Client: A tryptophan sits on a loop just beyond a short strand in my target, a DUF469 domain-containing protein from Pseudomonadota. What would a nanobody need to bind around there?

The target sequence is: MTTQRSRRLRKKLRVDEFQEMGFDFSVELKQPLDESQADALVDAFLDEVVIPRGLEFGGWINGGFICKAGRGSATDADREAVADWFKARAEVSDANVSPLVDAWH

The starting nanobody is: QLQLQESGPGLVKPSETLSLTCTVSGGSIMSSKYVYGWIRQPPGKGLEWIGHIDLSGNTYYNPSLENRVTISVDTSKNQFSLKLSSVTAADTAVYYCARSYEGKSFHPRGFSGYRGQGTLVTVSS

The predicted pose of the binder on its target:
């Protein structure tokens, strides 16, 4: 057995050629939301963007991190979809997304 | 409405244990939707994820800190806590407790959206 990690192990650890990418987002609200309103906005985000695109979301309504559910990377199309979705919401005054960054390390 | 508030000493001596408590009010930490955790921001640097605890009580720690970190919960007080042992000047930071929708991301910005006001902890002899 070699002392270097095999292709299978590199894939399992999501390193080297198997690096998985995600991105940060931030949202500015026009006015504070109560918890019920915020939960409803997050549920809509999950149902309309995150789940249909096979993504995972960690955070809260004013910002968080998006990565691919399961194996793989989020894409620039996913970044645009998230930003566009929030900007179209009546509750939101602004939304921004980061460049793609490592989701695991 | 839900609020998170950090409490604990602002000054810790090198080699000692940093100990912070987060008190959650306006909601239960036993909620089925949320995870609770700790992030920090060293002066002039970005946010760093320390760790979190999920709905089942499992803890997840930043690999760079995991041998020094303990996160625990006291449901009777609606509180969770951070202990970081063997501190050095590099552990000086603003520490935040935070809540997130449950996800598999360990990136610190997954916890940056819903957090307390933060508390500065200085490690100095």
């Amino acid at each position: 057995m070699t002392t270097q990690r095999s292709r299978r192990l590199r894939k399992k650890l999501r390193v080297d050629e198997f690096q998985e990418m995600g991105f940060d987002f931030s949202v500015e609200l026009k006015q504070p939301l109560d918890e019920s309103q915020a939960d409803a906005l997050v549920d809509a985000f999950l149902d309309e963007v995150v789940i249909p695109r096979g993504l995972e979301f960690g955070g809260w309504i004013n910002g968080g991190f998006i990565c691919k559910a399961g194996r793989g990377s989020a894409t620039d199309a996913d970044r645009e979809a998230v930003a566009d979705w929030f900007k179209a919401r009546a509750e939101v005054s602004d939304a921004n997304v980061s460049p793609l960054v490592d989701a695991w390390h | 409405q839900l609020q998170l508030q950090e409490s604990g000493p602002g000054l810790v001596k090198p080699s000692e244990t940093l100990s912070l408590t987060c008190t959650v009010s306006g909601g239960s930490i036993m909620s089925s939707k949320y995870v609770y955790g700790w992030i920090r921001q060293p002066p002039g640097k970005g946010l760093e994820w320390i760790g979190h605890i999920d709905l089942s009580g499992n803890t997840y720690y930043n690999p760079s800190l995991e041998n020094r970190v303990t996160i625990s919960v006291d449901t009777s007080k609606n509180q969770f806590s951070l202990k970081l042992s063997s501190v050095t000047a590099a552990d000086t930071a603003v520490y935040y407790c935070a809540r997130s929708y449950e996800g598999k991301s360990f990136h610190p910005r997954g916890f940056s959206g819903y957090r307390g006001q933060g508390t500065l902890v200085t490690v100095s002899s």

Consultant: Every structure and outcome here is computed, and none is measured. Numbering is sequential along each chain, with no antibody scheme. Each mutant is built on, and compared with, the best design so far, which I call the reference.

Client: What does Ser100Ala + Glu102Phe + Gly103Tyr + Lys104Arg do in CDR3?

Consultant: It is far more likely to bind, by the model, and becomes the reference. The starting nanobody cannot be placed reliably. Now Tyr103 lies against the target's helical Leu46, Val50 and Ile51 and forms a backbone hydrogen bond with target Phe57. Arg104 makes a salt bridge to target Glu56 and touches Ala69, Phe102 covers target Gly58, and Ala100 grazes target Gly59. Strand pairing backed by hydrophobic burial probably sets the pose, though the four mutations share the credit.

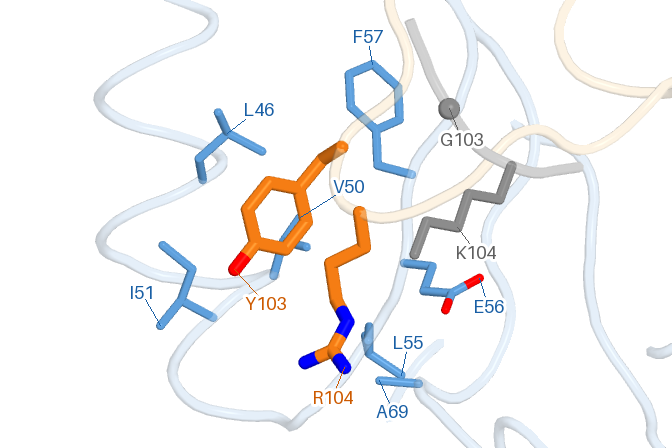
Lys104Arg and Gly103Tyr near target Leu46, Val50, Ile51 and Glu56, with the old binder laid onto the new pose, old side chains gray, new ones orange and target residues blue. In every panel, a dashed line is a polar contact in that particular model; the text counts only contacts that most of the models share.

Client: And Phe111Leu, further along CDR3?

Consultant: This is predicted to stabilize the complex, and it is carried forward. Neither side chain keeps in touch with the target, so the contacts do not explain the gain.

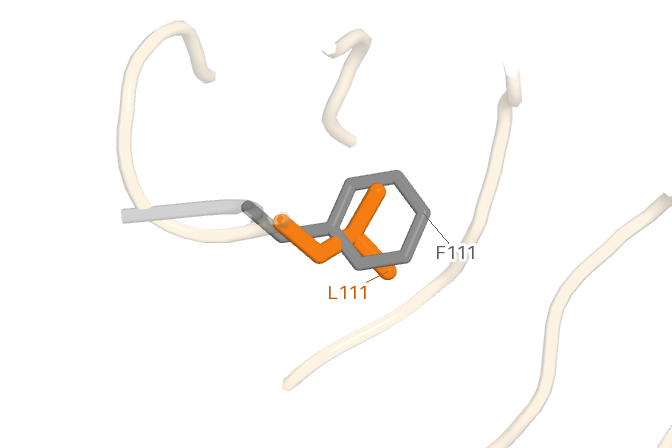
Phe111Leu, with no target residue close enough to draw.

Client: How about Tyr103Leu + Tyr114Gln?

Consultant: That mutant is predicted to bind far more weakly, so the reference stays. The pose shifts, leaving Leu103 on target Gly58 without tyrosine's helix contacts or backbone bond. Gln114 meets target Trp60 where Tyr114 only brushed Asn62. Losing the aromatic anchor at 103 is a plausible cause, but is not isolated.

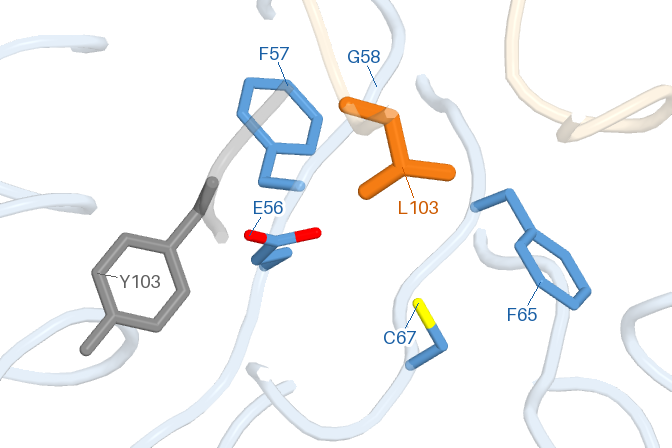
Tyr103Leu near target Phe57, Gly58 and Phe65, with the old binder laid onto the new pose.

Client: What comes of Lys33Arg + Arg104Val + His107Tyr + Tyr114Thr?

Consultant: They are predicted to destabilize the complex greatly and are dropped. In CDR1, Arg33 keeps lysine's salt bridge to target Asp39 and adds Asp43, while Tyr107 leaves target Phe65 and hydrogen-bonds to Glu56. However, Val104 cannot pair with that glutamate's charge, and Thr114 has no lasting contact. The added interactions apparently fail to repay the losses.

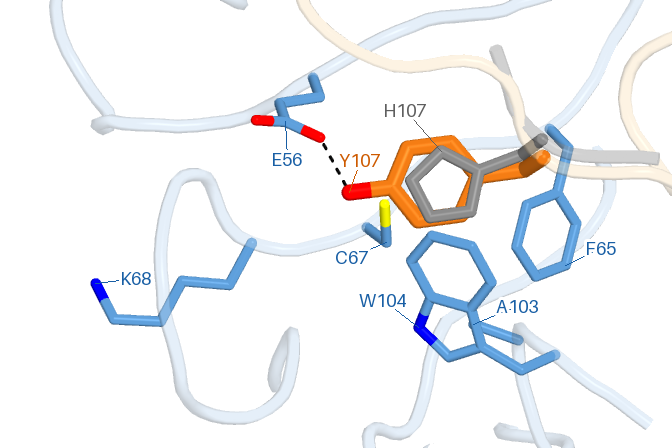
His107Tyr among target Glu56, Phe65, Cys67 and Trp104.

Client: What about Tyr60Asn, in the binder's CDR2?

Consultant: Predicted binding is much weaker, so tyrosine stays. Neither residue steadily contacts the target, and binder Ala100 loses its touch on target Gly59. That hardly explains so large an effect, though the tyrosine might support the nanobody's own structure.

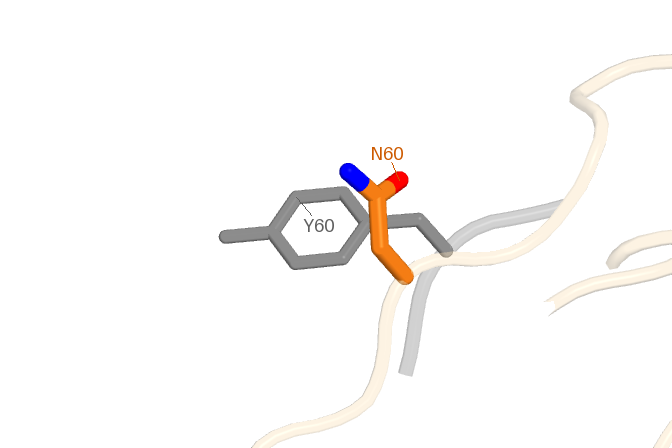
Binder Tyr60Asn, with no target residue near enough to show.

Client: And Ser112Phe + Gly113Thr in CDR3?

Consultant: This mutant is predicted to bind more tightly and is the new reference. Thr113 keeps glycine's backbone hydrogen bond to target Asn62, then also rests against Gly63 and bonds to its backbone. Binder Tyr101 gains contact with target Val42. Position 112 makes no steady contact before or after, so threonine offers the visible explanation, but phenylalanine may contribute indirectly.

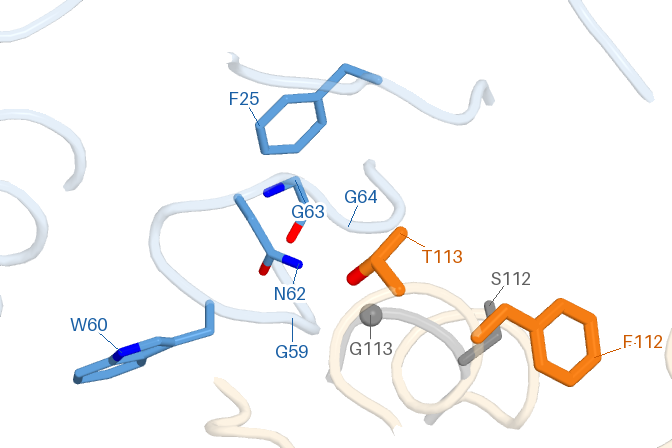
Gly113Thr and Ser112Phe beside target Trp60, Asn62 and Gly63.

Client: What happens with Tyr103Gly + His107Tyr?

Consultant: By the model, it is far less likely to bind, and the reference holds. Gly103 has no side chain to cover the target helix, and the backbone bond to target Phe57 goes too. Tyr107 trades histidine's contacts with target Phe65 and Ala103 for Cys67 and Trp104. The uncovered hydrophobic patch is probably costly, though either mutation could hurt.

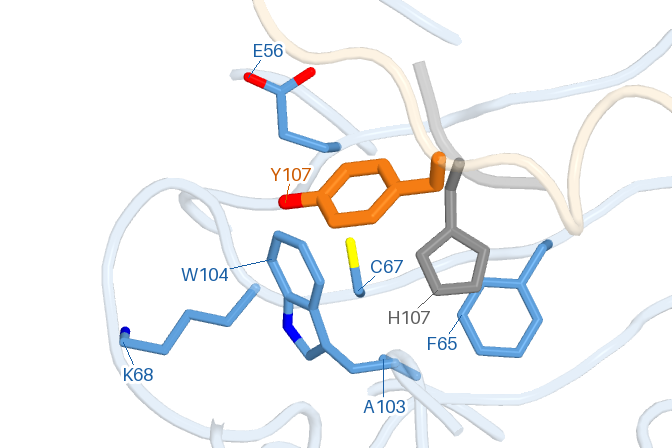
His107Tyr with target Phe65, Cys67, Ala103 and Trp104.

Client: How does Phe102Ser + Tyr114Gln fare?

Consultant: A large destabilization of the complex is predicted, so neither is kept. Ser102 only skims target Phe57, whereas phenylalanine covered Gly58. Gln114 retains target Trp60 but not Asn62, and binder Arg104 loses its salt bridge. Replacing two rings with polar groups probably buries less hydrophobic surface.

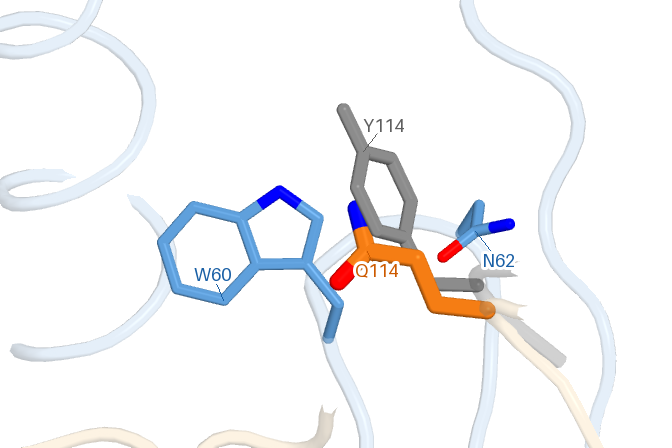
Tyr114Gln beside target Trp60 and Asn62.

Client: And Ala100His + Phe102Gln?

Consultant: The pair is predicted to bind much more weakly and is set aside. His100 and Gln102 hydrogen-bond to the target backbone at Gly59 and Phe57, respectively, where the old residues laid nonpolar surfaces on Gly59 and Gly58. Glycines let a partner approach closely, so extra bulk at 100, or stripping water from polar groups, may cost more than those bonds return.

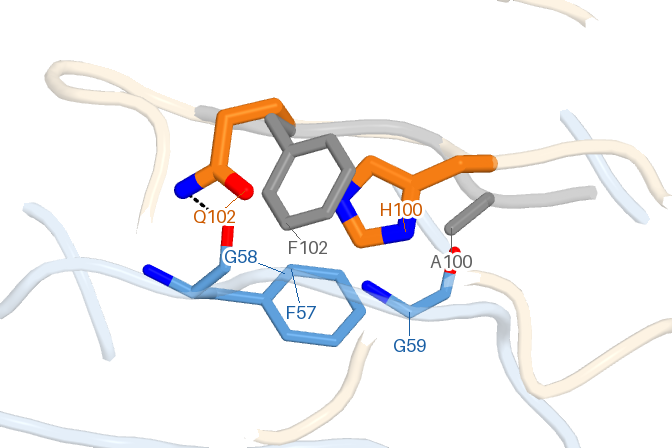
Ala100His and Phe102Gln along target Phe57, Gly58 and Gly59.

Client: What of Tyr101Met + His107Lys?

Consultant: It is less likely to bind, by the model, so the reference is unchanged. Met101 preserves tyrosine's backbone bond to target Gly59 and its contacts with Leu46, Phe57 and Trp60, but misses Val42. Lys107 gives up histidine's bond to target Ala103 and forms a salt bridge with Glu56, while binder Arg104 loses its own. The two positive residues may be competing for one partner.

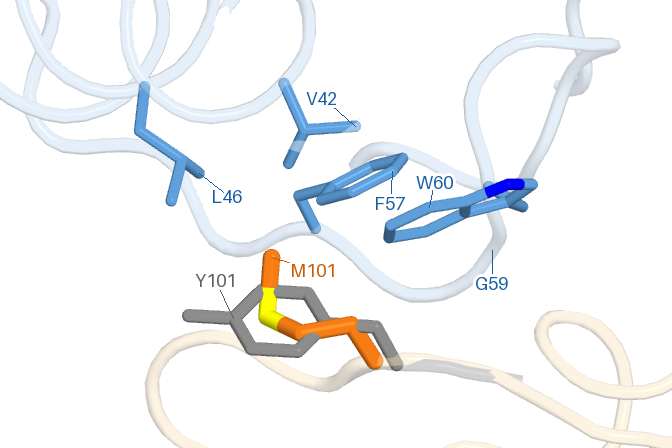
Tyr101Met among target Val42, Leu46, Phe57 and Trp60.

Client: What does Lys33Arg + Thr113Gly do?

Consultant: It is predicted to destabilize the complex strongly and is discarded. Arg33 again pairs with target Asp39 and Asp43, this time without touching Trp60. Gly113 loses threonine's hydrogen bonds to target Asn62 and Gly63, and binder Tyr114 slips off Asn62. This fits a useful role for threonine, although arginine may share the blame.

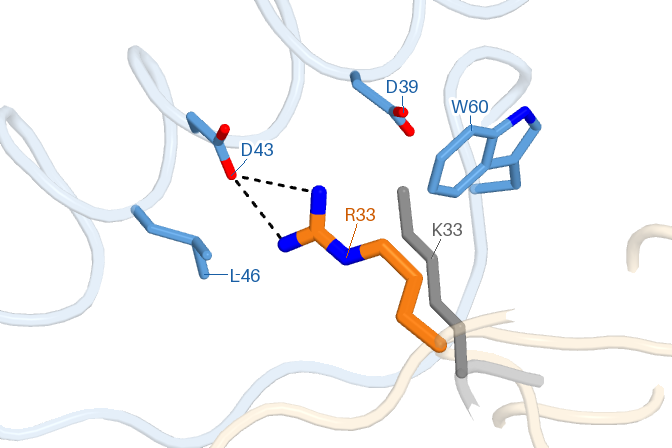
Lys33Arg near target Asp39, Asp43 and Trp60.

Client: And Tyr114Phe alone?

Consultant: Predicted binding is about the same, and the reference keeps tyrosine. Either ring lies against target Trp60 and Asn62, suggesting that the hydroxyl adds little. Binder Lys33 loses its contact with Trp60 at no evident cost.

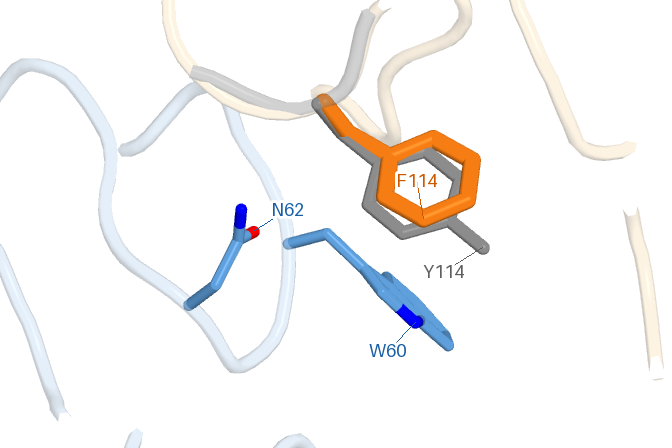
Tyr114Phe next to target Trp60 and Asn62.

Client: How about Tyr34Leu + Tyr101Leu + His107Leu + Thr113Leu?

Consultant: The model makes this mutant far less likely to bind, and it is not retained. Leu34 in CDR1 still touches target Trp60. Leu101 keeps the backbone bond but falls short of target Val42 and Leu46. Leu107 and Leu113 touch the target without their predecessors' hydrogen bonds, and binder Arg104 loses its salt bridge. Hydrophobicity alone seems a poor substitute for reach and polar pairing.

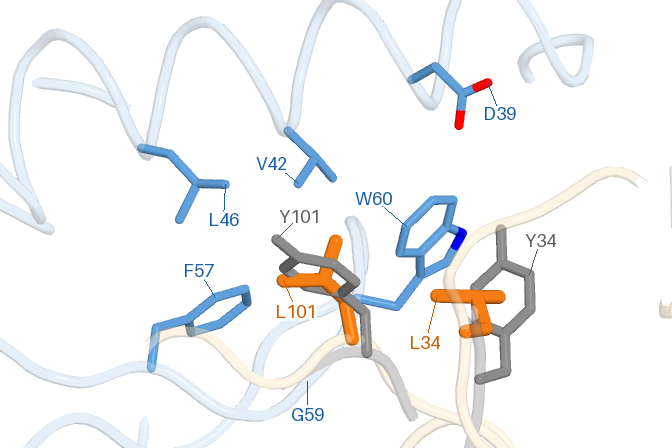
Tyr101Leu and Tyr34Leu with target Val42, Leu46, Phe57 and Trp60.

Client: What follows from Tyr103Arg + Ser105Thr?

Consultant: Much weaker binding is predicted, so the reference stands. Arg103 only grazes target Leu46, giving up Val50, Ile51 and the backbone bond to Phe57. Binder position 105 brushes target Glu56 either way. The likelier problem is a charged group facing the hydrophobic side of the helix.

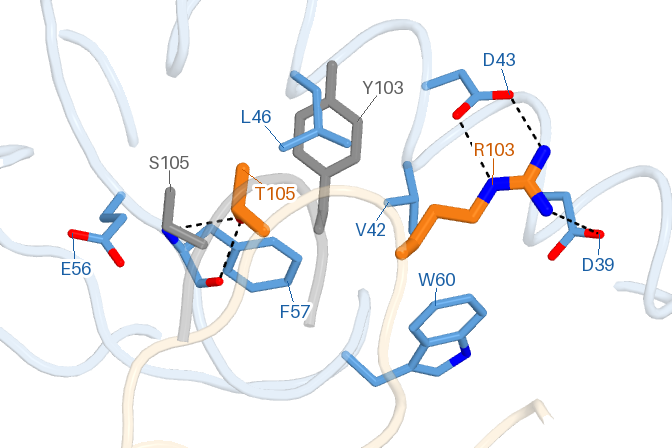
Tyr103Arg and Ser105Thr near target Leu46, Glu56 and Phe57, with the old binder laid onto the new pose.

Client: And Gly110Gln, also in CDR3?

Consultant: This single mutation is predicted to destabilize the complex severely, so glycine remains. Gly110 sits lightly by target Gly58, Gly59 and Phe65. Glutamine presses onto Gly58, while binder Phe102 loses that contact, Arg104 its salt bridge and Thr113 its bond to target Asn62. There appears to be too little room for this side chain.

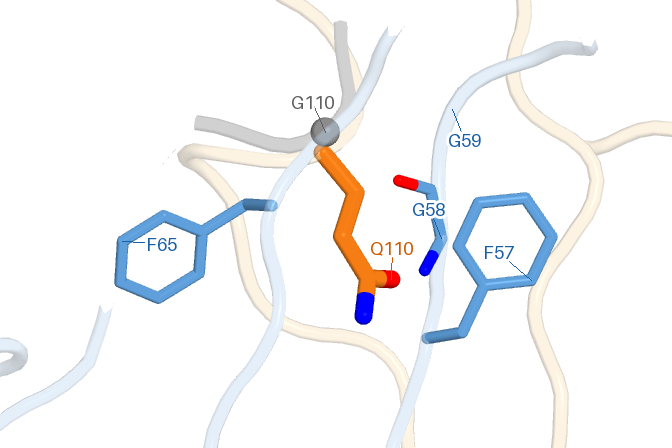
Gly110Gln beside target Gly58, Gly59 and Phe65.

Client: What about Phe102Val?

Consultant: It is about as likely to bind, by the model, and phenylalanine stays in the reference. Val102 leaves target Gly58 and just skims Phe57, while binder Lys33, Ala100 and Tyr114 also shed some contact. The ring's packing therefore seems dispensable, at least with a nonpolar, strand-favoring replacement.

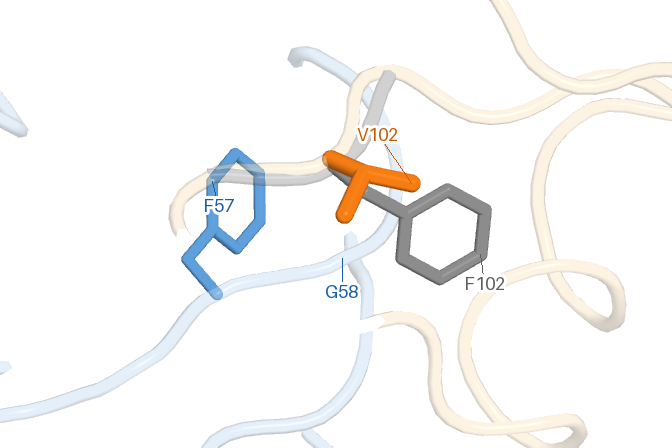
Phe102Val near target Phe57 and Gly58.

Client: And Ala100Arg + Phe102Asn?

Consultant: That mutant is far less likely to bind, by the model, and is dropped. The old residues sat on target Gly59 and Gly58, but now there is no reliable pose from which to read contacts. Crowding at 100 or polarity at 102 would fit the earlier mutants, though the two cannot be separated.

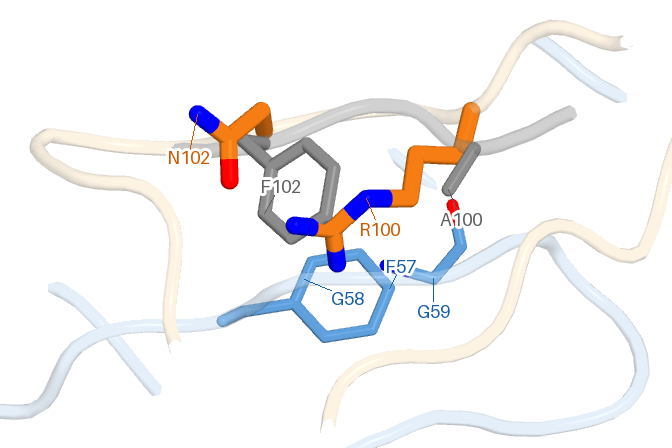
Ala100Arg and Phe102Asn with target Phe57, Gly58 and Gly59.

Client: Which design comes out best overall?

Consultant: The one carrying Ser100Ala + Glu102Phe + Gly103Tyr + Lys104Arg + Phe111Leu + Ser112Phe + Gly113Thr. It has a confidently modelled interface and is predicted to be far more likely to bind than the start.

Its sequence is: QLQLQESGPGLVKPSETLSLTCTVSGGSIMSSKYVYGWIRQPPGKGLEWIGHIDLSGNTYYNPSLENRVTISVDTSKNQFSLKLSSVTAADTAVYYCARAYFYRSFHPRGLFTYRGQGTLVTVSS

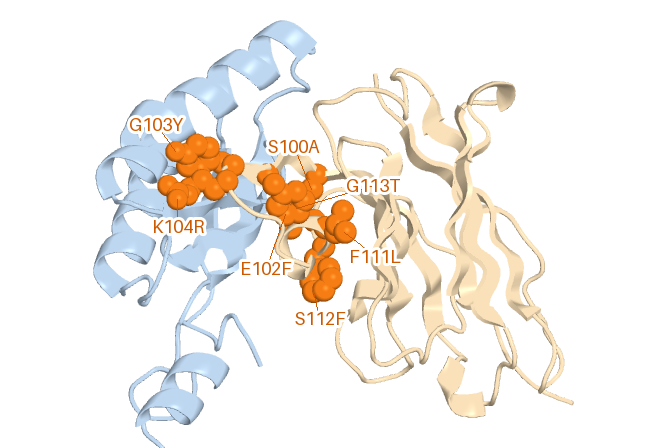
The whole final complex, with the target pale blue, the binder pale orange and side chains that differ from the start as orange spheres.

Client: So what does this target want from a binder?

Consultant: The predictions favor a CDR3 that pairs its backbone with target Phe57 and Gly59, using tyrosines at binder positions 101 and 103 to cover the hydrophobic helix face from Val42 to Ile51. They favor small residues nearby, Ala100 and Gly110, and a nonpolar one at 102, where phenylalanine and valine both serve.

Around that core, binder Lys33, Arg104 and Arg109 pair with target Asp39, Glu56 and Asp24, respectively. Binder His107 and Thr113 hydrogen-bond to the target backbone, while Tyr34 and an aromatic ring at 114 meet the target's Trp60. Leu111 and the binder's own Tyr60 are favored despite lacking steady target contacts.

The predictions argue against bulk at 110 and, with less certainty because those mutations come in combinations, against bulk at 100, polar residues at 102 and loss of either central tyrosine. An extra salt bridge or hydrogen bond is not expected to help if it comes at the expense of this arrangement.